# A nanobody against a structural protein

The target is a structural protein, or possibly one domain of it.

Target sequence: MARFDNAIALAKRLIKKNGQVVTLRGFSGTPAPDPNKPWKPGPNVPQDQPIEAVFLDYEQKYIDGELVRMGDQRVFMPADGLTVAPEVEGVILRGTETWKIVNVKPLAPNGQQIMYEIQVRQ

Its binding site combines a helix near the N terminus with neighbouring strands and loops, and presents both nonpolar and charged side chains. The binder is a 122-residue nanobody whose framework carries three recognition loops, CDR1, CDR2 and CDR3.

Starting binder sequence: QVQLVESGGGLVQAGGSLRLSCAASGSLSDLFLVGWYRQAPGKQRELVAVISILGDTLYADSVEGRSTISSDNAKNTVYLQLSSLKPEDTAVYYCNALRFTDGGSSDDDDYWGQGTQVTVSS

Predicted starting complex, target first:
């Protein structure tokens, strides 16, 4: 458990050294607009937050055309400081590029969330 | 699950060199960090060197300039080259890996090898 303090620091340093700032777009519900109908929530709205992230290609041996497709990227991002966690169907905005999140793998030993690896697709 | 097997330890005279190997049972591209730690008799386990999935490295001050950590993805093996060995380098050396989960499970992401003894005589 305590040994992950060194891994957290190294992970943050690696992202800072190799990463770039991109936008993580999630969606969250809104409060019920009619107080007489509290069971009917408002629409989901986008929640944008800047994150530092590293993009890597998948090794060719993992590209099967079904689960991992050509052009998919692995994105590594720290977990701390997030207001909304990455979720499938969320979006990463990098410059003019829009990347859809198709898978999320947390690194959370003993429930301590350190990082996410997400799979993204244009 | 990932198995880590260390090898390359042994008895060596001061000023000599050793190369330690850490063979992983799976692909190194699934391991965010791979590191070497050591524990001398009566001391706490301490970091020696770490290599990340991006190839970034970190060395403890005690071995900087005398050690090199590297990876061979084709053999799924991480190496630690130690040179200019000193009696204070005598310890059991352990390989450690930090892996992302596949989601939903509470499996450990932190794997350790059994250790390999390095003994440096004067």

Residues are numbered sequentially along each chain, not by an antibody scheme. Every structure and every change in binding described here comes from computation, and none has been checked by experiment. Each trial mutates the parent sequence, meaning the best binder so far.

## CDR2 and CDR3 beside the helix and strands

Trial 1 combines p.Ser52Asp and p.Thr101Phe. Binder Ser52 grazes target Leu14, while Thr101 hydrogen-bonds to the backbone of target Pro106. Relative to the parent sequence, the pair is predicted to be detrimental to binding and is dropped. No reliable pose emerges, and this trial cannot apportion the blame.

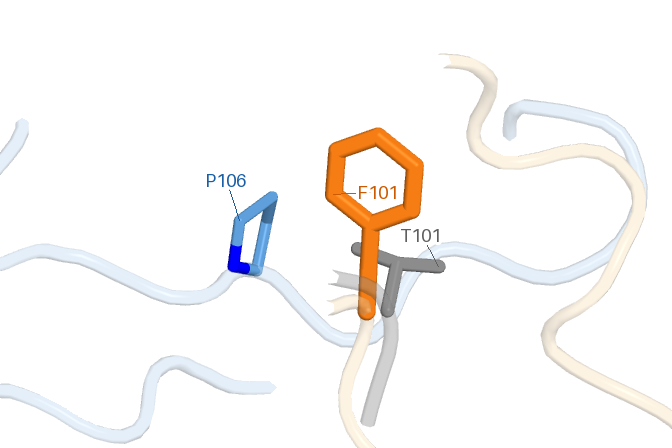
The p.Thr101Phe mutation beside target Pro106, with the old side chain gray, the new one orange and the target blue. Here and below, any dashes link polar atoms that lie close in one sampled model; only those that persist from model to model count as bonds in the text.

## CDR1 on the helix

Trial 2 makes p.Leu33Glu, replacing a leucine that rests against target Ala7 and Leu10. Predicted affinity stays about the same, and the parent sequence is retained. Glutamate touches the same two residues, perhaps through its methylene groups, and binder Ser29 and Asp30 gain hydrogen bonds that may offset any cost.

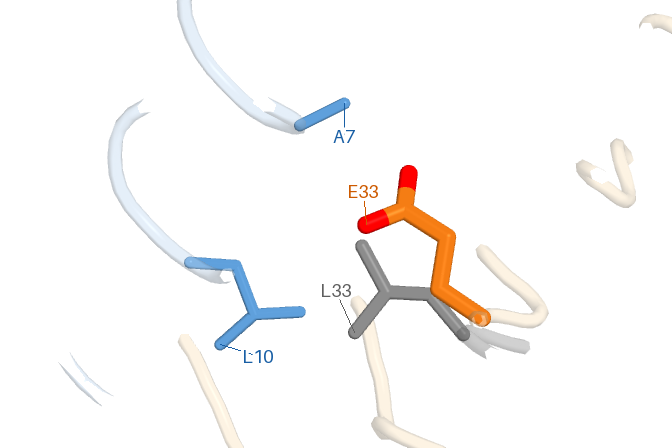
The p.Leu33Glu mutation with target Ala7 and Leu10.

## CDR3 along the strands, and the loops around it

Trial 3 tests p.Thr101Phe alone, replacing the threonine bonded to target Pro106. The complex is predicted to be less stable, so threonine stays. Phenylalanine lies against target Asn103 instead, and binder Phe100 loses contact with target Met115. A bulky ring here probably disturbs how CDR3 sits.

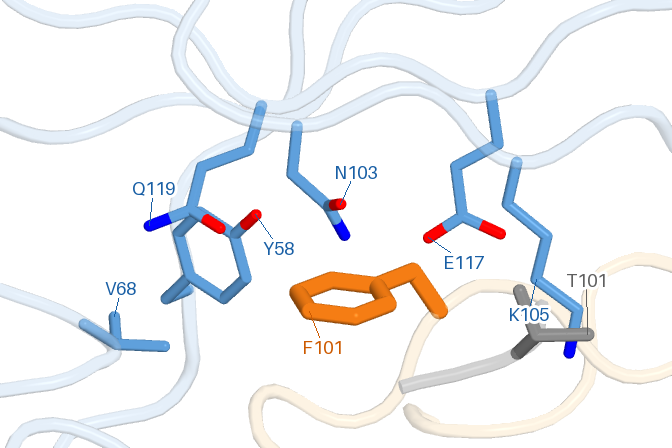
The p.Thr101Phe mutation near target Asn103, Lys105 and Glu117, with the old binder laid onto the new pose.

Trial 4 joins p.Leu58Phe, p.Phe100His and p.Thr101Tyr. Binder Leu58 touches target Leu10, Thr101 bonds to target Pro106, and Phe100 nestles among target Phe76, Pro106, Leu107, Met115, Tyr116 and Glu117. The variant is predicted to be strongly affinity-reducing and is discarded. Its pose is uncertain. Polar histidine may suit that largely nonpolar pocket poorly, but its effect is not isolated.

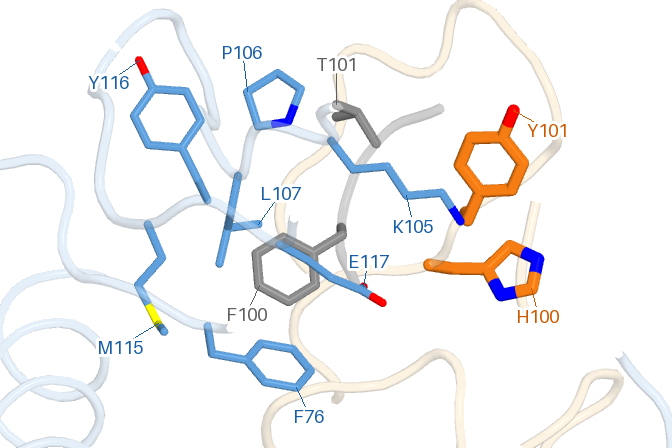
The p.Phe100His and p.Thr101Tyr mutations, laid onto the earlier pose, among target Phe76, Pro106, Leu107 and Met115.

Trial 5 introduces p.Asp109Tyr. The aspartate touches target Leu107 and hydrogen-bonds to the backbone of target Ala108. The mutation is predicted to be neutral for binding, leaving the parent sequence unchanged. Tyrosine spreads across target Phe4, Leu107 and Pro109, apparently trading a hydrogen bond for packing of similar worth.

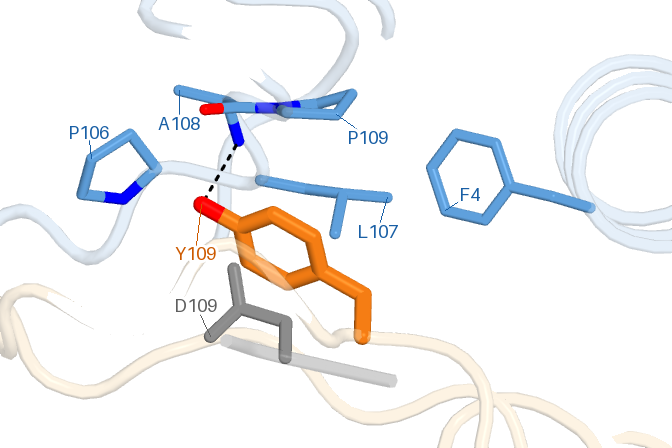
The p.Asp109Tyr mutation with target Phe4, Leu107, Ala108 and Pro109.

Trial 6 pairs p.Asp30Gly with p.Leu98Tyr. Binder Asp30 brushes target Tyr62, and Leu98 leans on target Phe4. Predicted affinity falls sharply, and neither mutation is kept. No dependable pose is available to distinguish possible crowding by tyrosine from loosening of CDR1 by glycine.

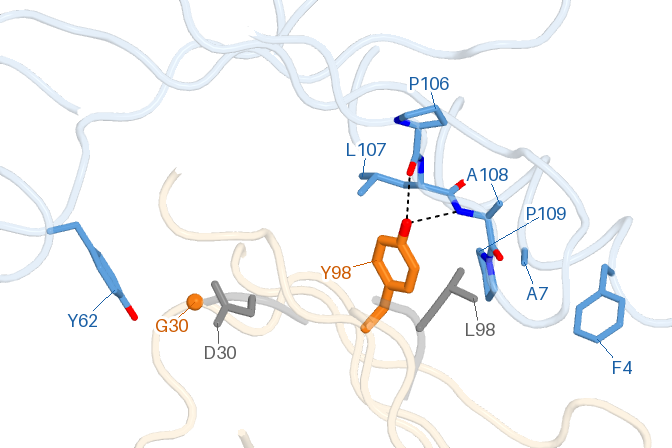
The p.Leu98Tyr and p.Asp30Gly mutations with target Phe4, Ala7, Tyr62 and Leu107.

Trial 7 makes p.Phe100Trp, in the pocket lined by target Phe76, Leu107 and Met115. The complex is expected to be far less stable, so phenylalanine remains. The variant cannot be placed with confidence, but this single mutation suggests that the pocket fits a phenyl ring too closely to accept the larger indole.

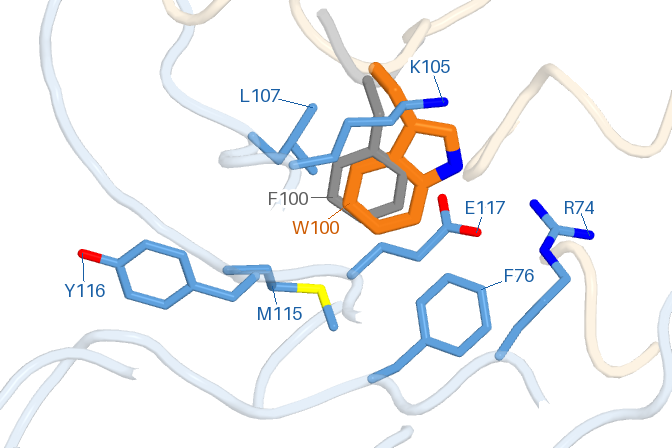
The p.Phe100Trp mutation among target Phe76, Leu107, Met115 and Glu117.

Trial 8 combines p.Ile53Tyr, p.Asp56Tyr and p.Asp109Tyr. Binder Ile53 skims target Arg74 and Phe76, and Asp109 meets target Leu107 and Ala108. Binder Asp56 touches target Leu14, forms a salt bridge with Lys17 and hydrogen-bonds to Asn18. The variant is predicted to be affinity-reducing and is set aside. Its pose is unresolved, but since p.Asp109Tyr alone is neutral, suspicion falls on the two CDR2 tyrosines.

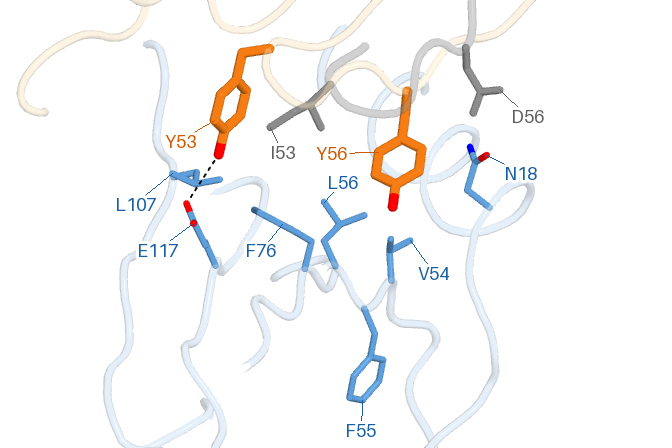
The p.Asp56Tyr and p.Ile53Tyr mutations near target Asn18, Val54, Leu56 and Phe76.

Trial 9 brings together p.Ser29Lys and p.Phe100Tyr. Binder Ser29 touches target Glu59 and hydrogen-bonds to target Tyr62 and, through a backbone bond, Arg74. Binder Phe100 fills its pocket on the strands. The pair is predicted to be highly detrimental to binding and is rejected. No trustworthy pose results. Burying a hydroxyl at position 100 could be costly, although the lysine may contribute too.

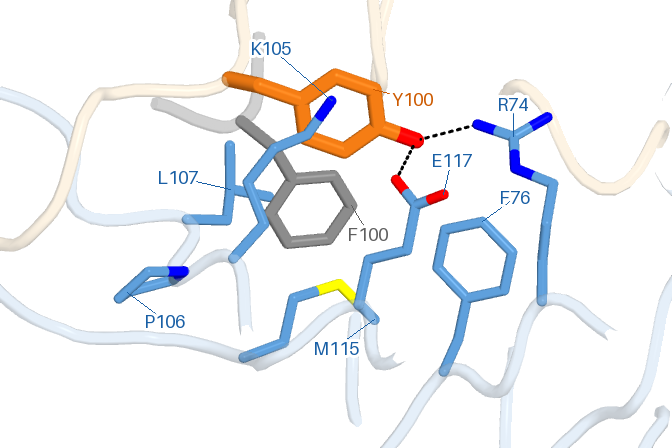
The p.Phe100Tyr mutation with target Phe76, Leu107, Met115 and Glu117.

## The polar rim

Trial 10 makes p.Ser29Met, changing the serine that contacts target Glu59, Tyr62 and Arg74. Affinity is expected to hold roughly steady, and the parent sequence stands. Methionine loses the bond to Tyr62 but preserves the other two contacts, which suggests that the serine hydroxyl is dispensable.

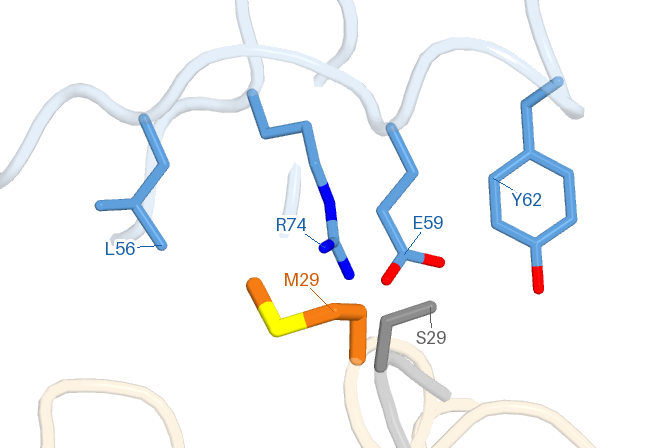
The p.Ser29Met mutation beside target Glu59, Tyr62 and Arg74.

Trial 11 combines p.Val34Ile, p.Asp56Glu and p.Asp109Tyr. Binder Val34 has no persistent target contact, Asp56 engages target Leu14, Lys17 and Asn18, and Asp109 meets target Leu107 and Ala108. With these mutations the complex is predicted to be more stable, and all three enter the parent sequence.

Binder Glu56 preserves the aspartate's contacts, including the salt bridge, Tyr109 covers target Leu107, Ala108 and Pro109, and Ile34 stays out of the interface. Because the tyrosine alone is neutral, the gain probably requires glutamate's longer reach, altered packing within the binder, or the mutations acting together.

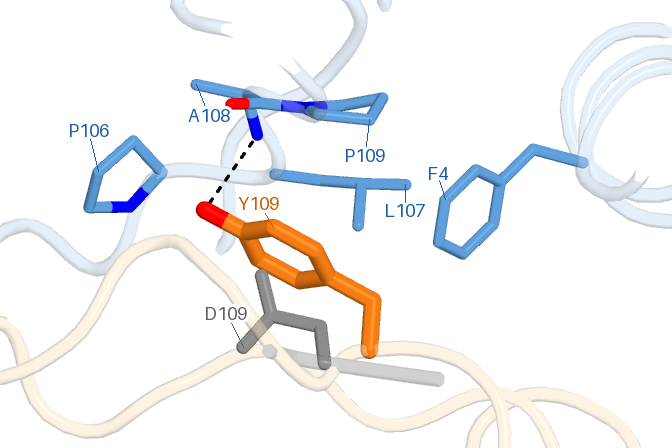
The p.Asp109Tyr mutation alongside target Leu107, Ala108 and Pro109.

Trial 12 introduces p.Ser29Pro, p.Thr101Gln and p.Asp110Ser. In the new parent sequence, Ser29 hydrogen-bonds to target Glu59 and Arg74, Thr101 only grazes target Lys105 and Pro106, and Asp110 rests on target Phe4. The variant is predicted to be affinity-neutral and is not adopted. Binder Pro29 retains the backbone bond with target Arg74, Gln101 bonds backbone to backbone with target Pro106, and Ser110 scarcely reaches target Phe4. Small gains and losses may cancel.

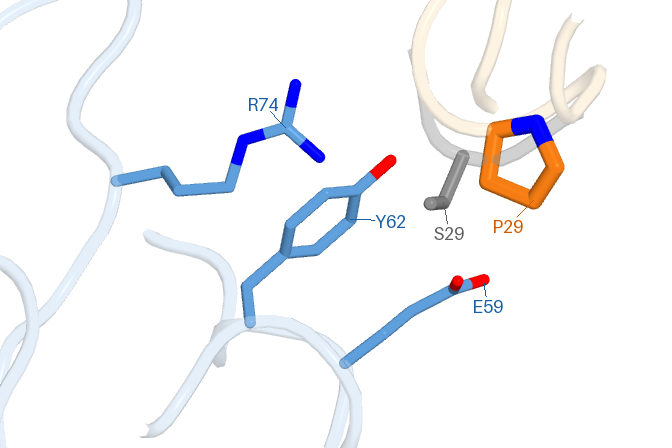
The p.Ser29Pro mutation with target Glu59, Tyr62 and Arg74.

Trial 13 pairs p.Thr101Pro with p.Asp102Glu. Both old residues lightly touch target Lys105, and the threonine also brushes target Pro106. The pair is predicted to be beneficial for binding and is carried forward. Binder Glu102 now forms a salt bridge with target Lys105, plausibly because its extra methylene brings the charge within reach. Proline makes little contact but may stiffen the loop. The two contributions cannot be separated.

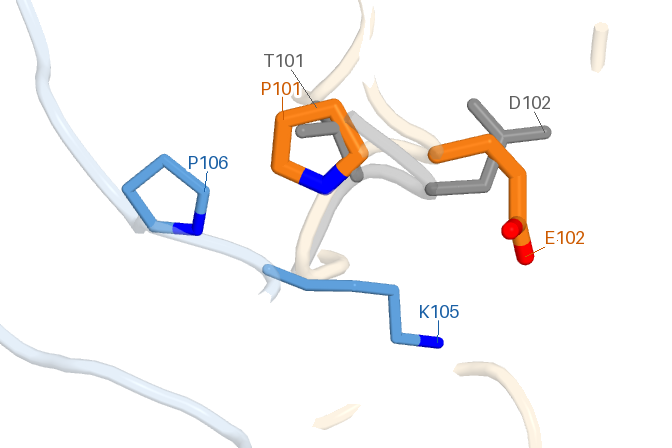
The p.Thr101Pro and p.Asp102Glu mutations beside target Lys105 and Pro106.

## The helix face and its surroundings

Trial 14 makes p.Ser52Leu, where serine only just reaches target Leu14. Affinity is expected to decrease, so the mutation is dropped. The new leucine packs against target Leu14, but binder Glu56 loses its own contact there. Added bulk seems to displace a neighbour.

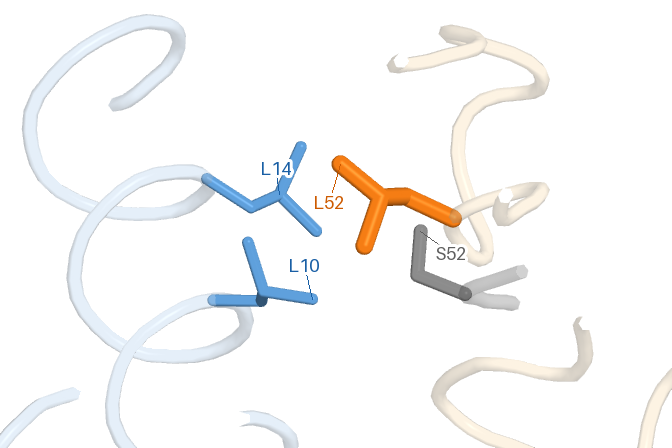
The p.Ser52Leu mutation facing target Leu10 and Leu14.

Trial 15 combines p.Ser27Asp, p.Asn96Asp and p.Leu98Met. Binder Ser27 hydrogen-bonds to target Glu59, Asn96 has no lasting contact, and Leu98 touches target Phe4 and Leu107. The modelled complex is about as stable as before, and the parent sequence is unchanged. Binder Asp27 gains a salt bridge to target Lys61 and a hydrogen bond to Tyr62, perhaps offset by repulsion from nearby Glu59. Binder Met98 packs against target Ala7, Ala11 and Met115, while Asp96 remains unengaged.

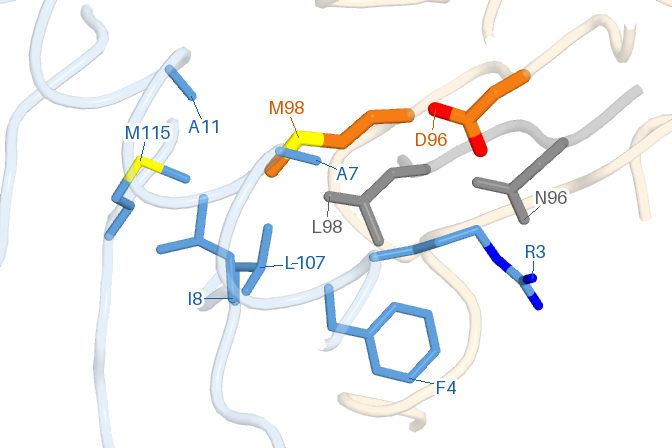
The p.Leu98Met and p.Asn96Asp mutations with target Arg3, Phe4, Ala7, Ala11 and Met115.

Trial 16 makes p.Ser52Gly, again replacing the serine next to target Leu14. The variant is predicted to be affinity-enhancing and becomes the parent sequence. Glycine merely grazes target Leu10, so its own contacts do not explain the gain. Elsewhere, binder Phe32 exchanges target Phe76 for Ala7 and Leu107, and binder Tyr37 hydrogen-bonds to target Arg3. Removing the side chain may let the binder settle against the helix, consistent with the penalty for leucine.

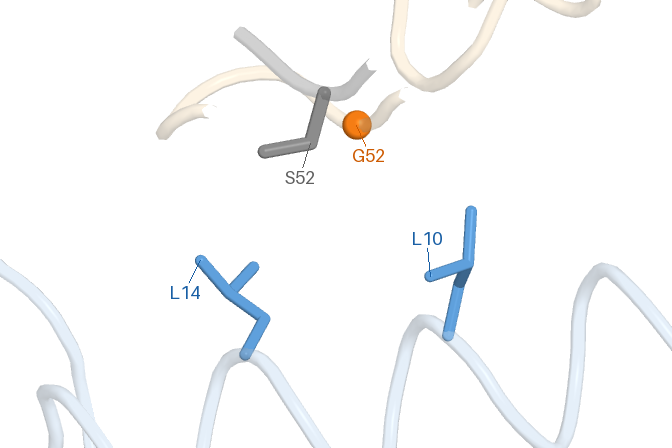
The p.Ser52Gly mutation facing target Leu10 and Leu14.

## The flanks of CDR1 and CDR3

Trial 17 joins p.Ser29Asp and p.Asp110Leu. Binder Ser29 bonds to target Glu59 and Arg74, and Asp110 forms a salt bridge with target Arg3. The pair is predicted to be detrimental to binding and is not kept. The pose shifts, with binder Asp29 pairing with target Lys61 but lying close to the like charge of Glu59. Binder Leu110 loses the salt bridge and only brushes target Ala7. Either change could be responsible.

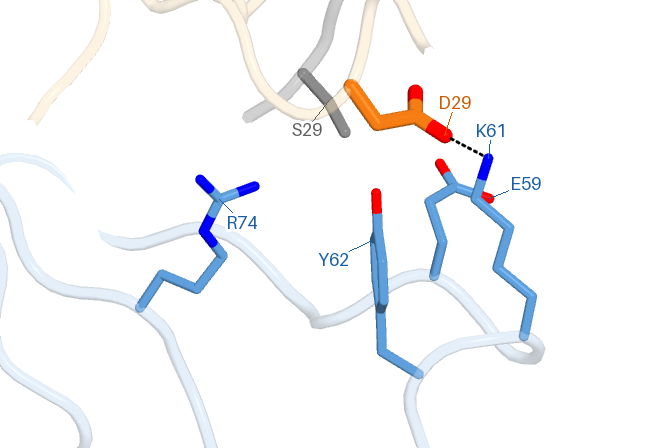
The p.Ser29Asp mutation among target Glu59, Lys61, Tyr62 and Arg74.

Trial 18 introduces p.Leu31Phe and p.Gly103Asp, at positions without persistent target contacts. Predicted affinity decreases, and the parent sequence is retained. Neither new residue engages the target, yet binder Phe32 changes partners and Tyr37 loses its bond to target Arg3. The effect is presumably indirect, through loop shape.

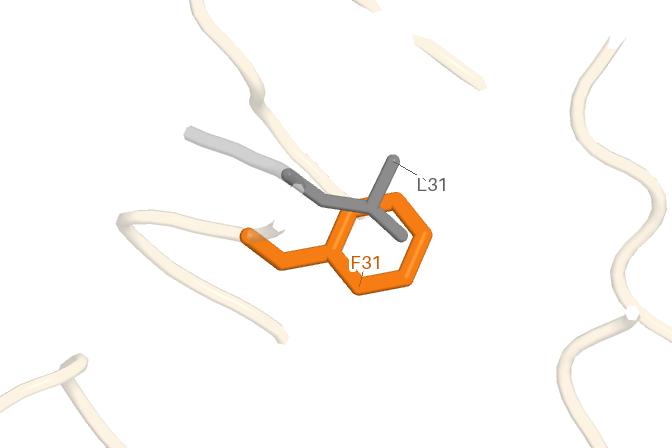
The p.Leu31Phe mutation, with no target residue near enough to be drawn.

## The interface as a whole

The best design is that of trial 16, carrying p.Val34Ile, p.Ser52Gly, p.Asp56Glu, p.Thr101Pro, p.Asp102Glu and p.Asp109Tyr. It is predicted to bind far better than the starting binder, and its interface is modelled with confidence.

Final binder sequence: QVQLVESGGGLVQAGGSLRLSCAASGSLSDLFLIGWYRQAPGKQRELVAVIGILGETLYADSVEGRSTISSDNAKNTVYLQLSSLKPEDTAVYYCNALRFPEGGSSDDYDYWGQGTQVTVSS

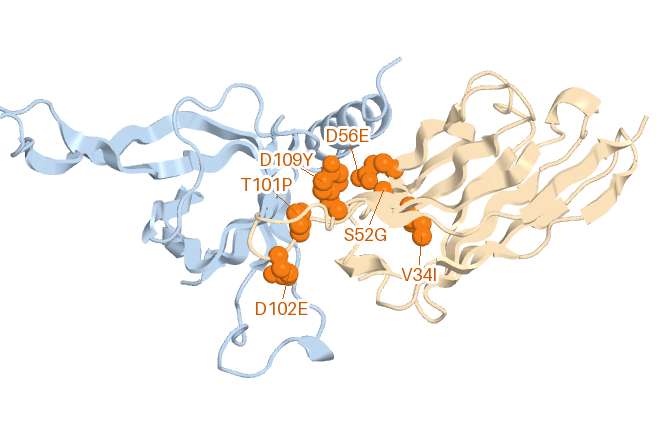
The final complex, with the target pale blue, the binder pale orange and side chains that differ from the start as orange spheres.

The predictions favor a nonpolar centre built on binder Phe100, which sits among target Phe76, Leu107 and Met115. Binder Phe32, Leu33, Ile53 and Leu54 cover the helix and adjoining strands, while Leu98 and Tyr109 meet target Phe4.

Around this centre they favor acidic side chains with suitable partners: binder Glu102 with target Lys105, Asp110 with target Arg3, and Glu56 with target Asn18. Position 52 does best with glycine, and position 101 with proline when Glu102 accompanies it. Binder positions 29 and 33 tolerate some variety.

The predictions argue against bulk at position 52, aromatic rings at 101 and, less certainly, tyrosines at 53, 56 or 98. Above all, they favor keeping Phe100: every variant that replaces it fares far worse, although only tryptophan is tested alone.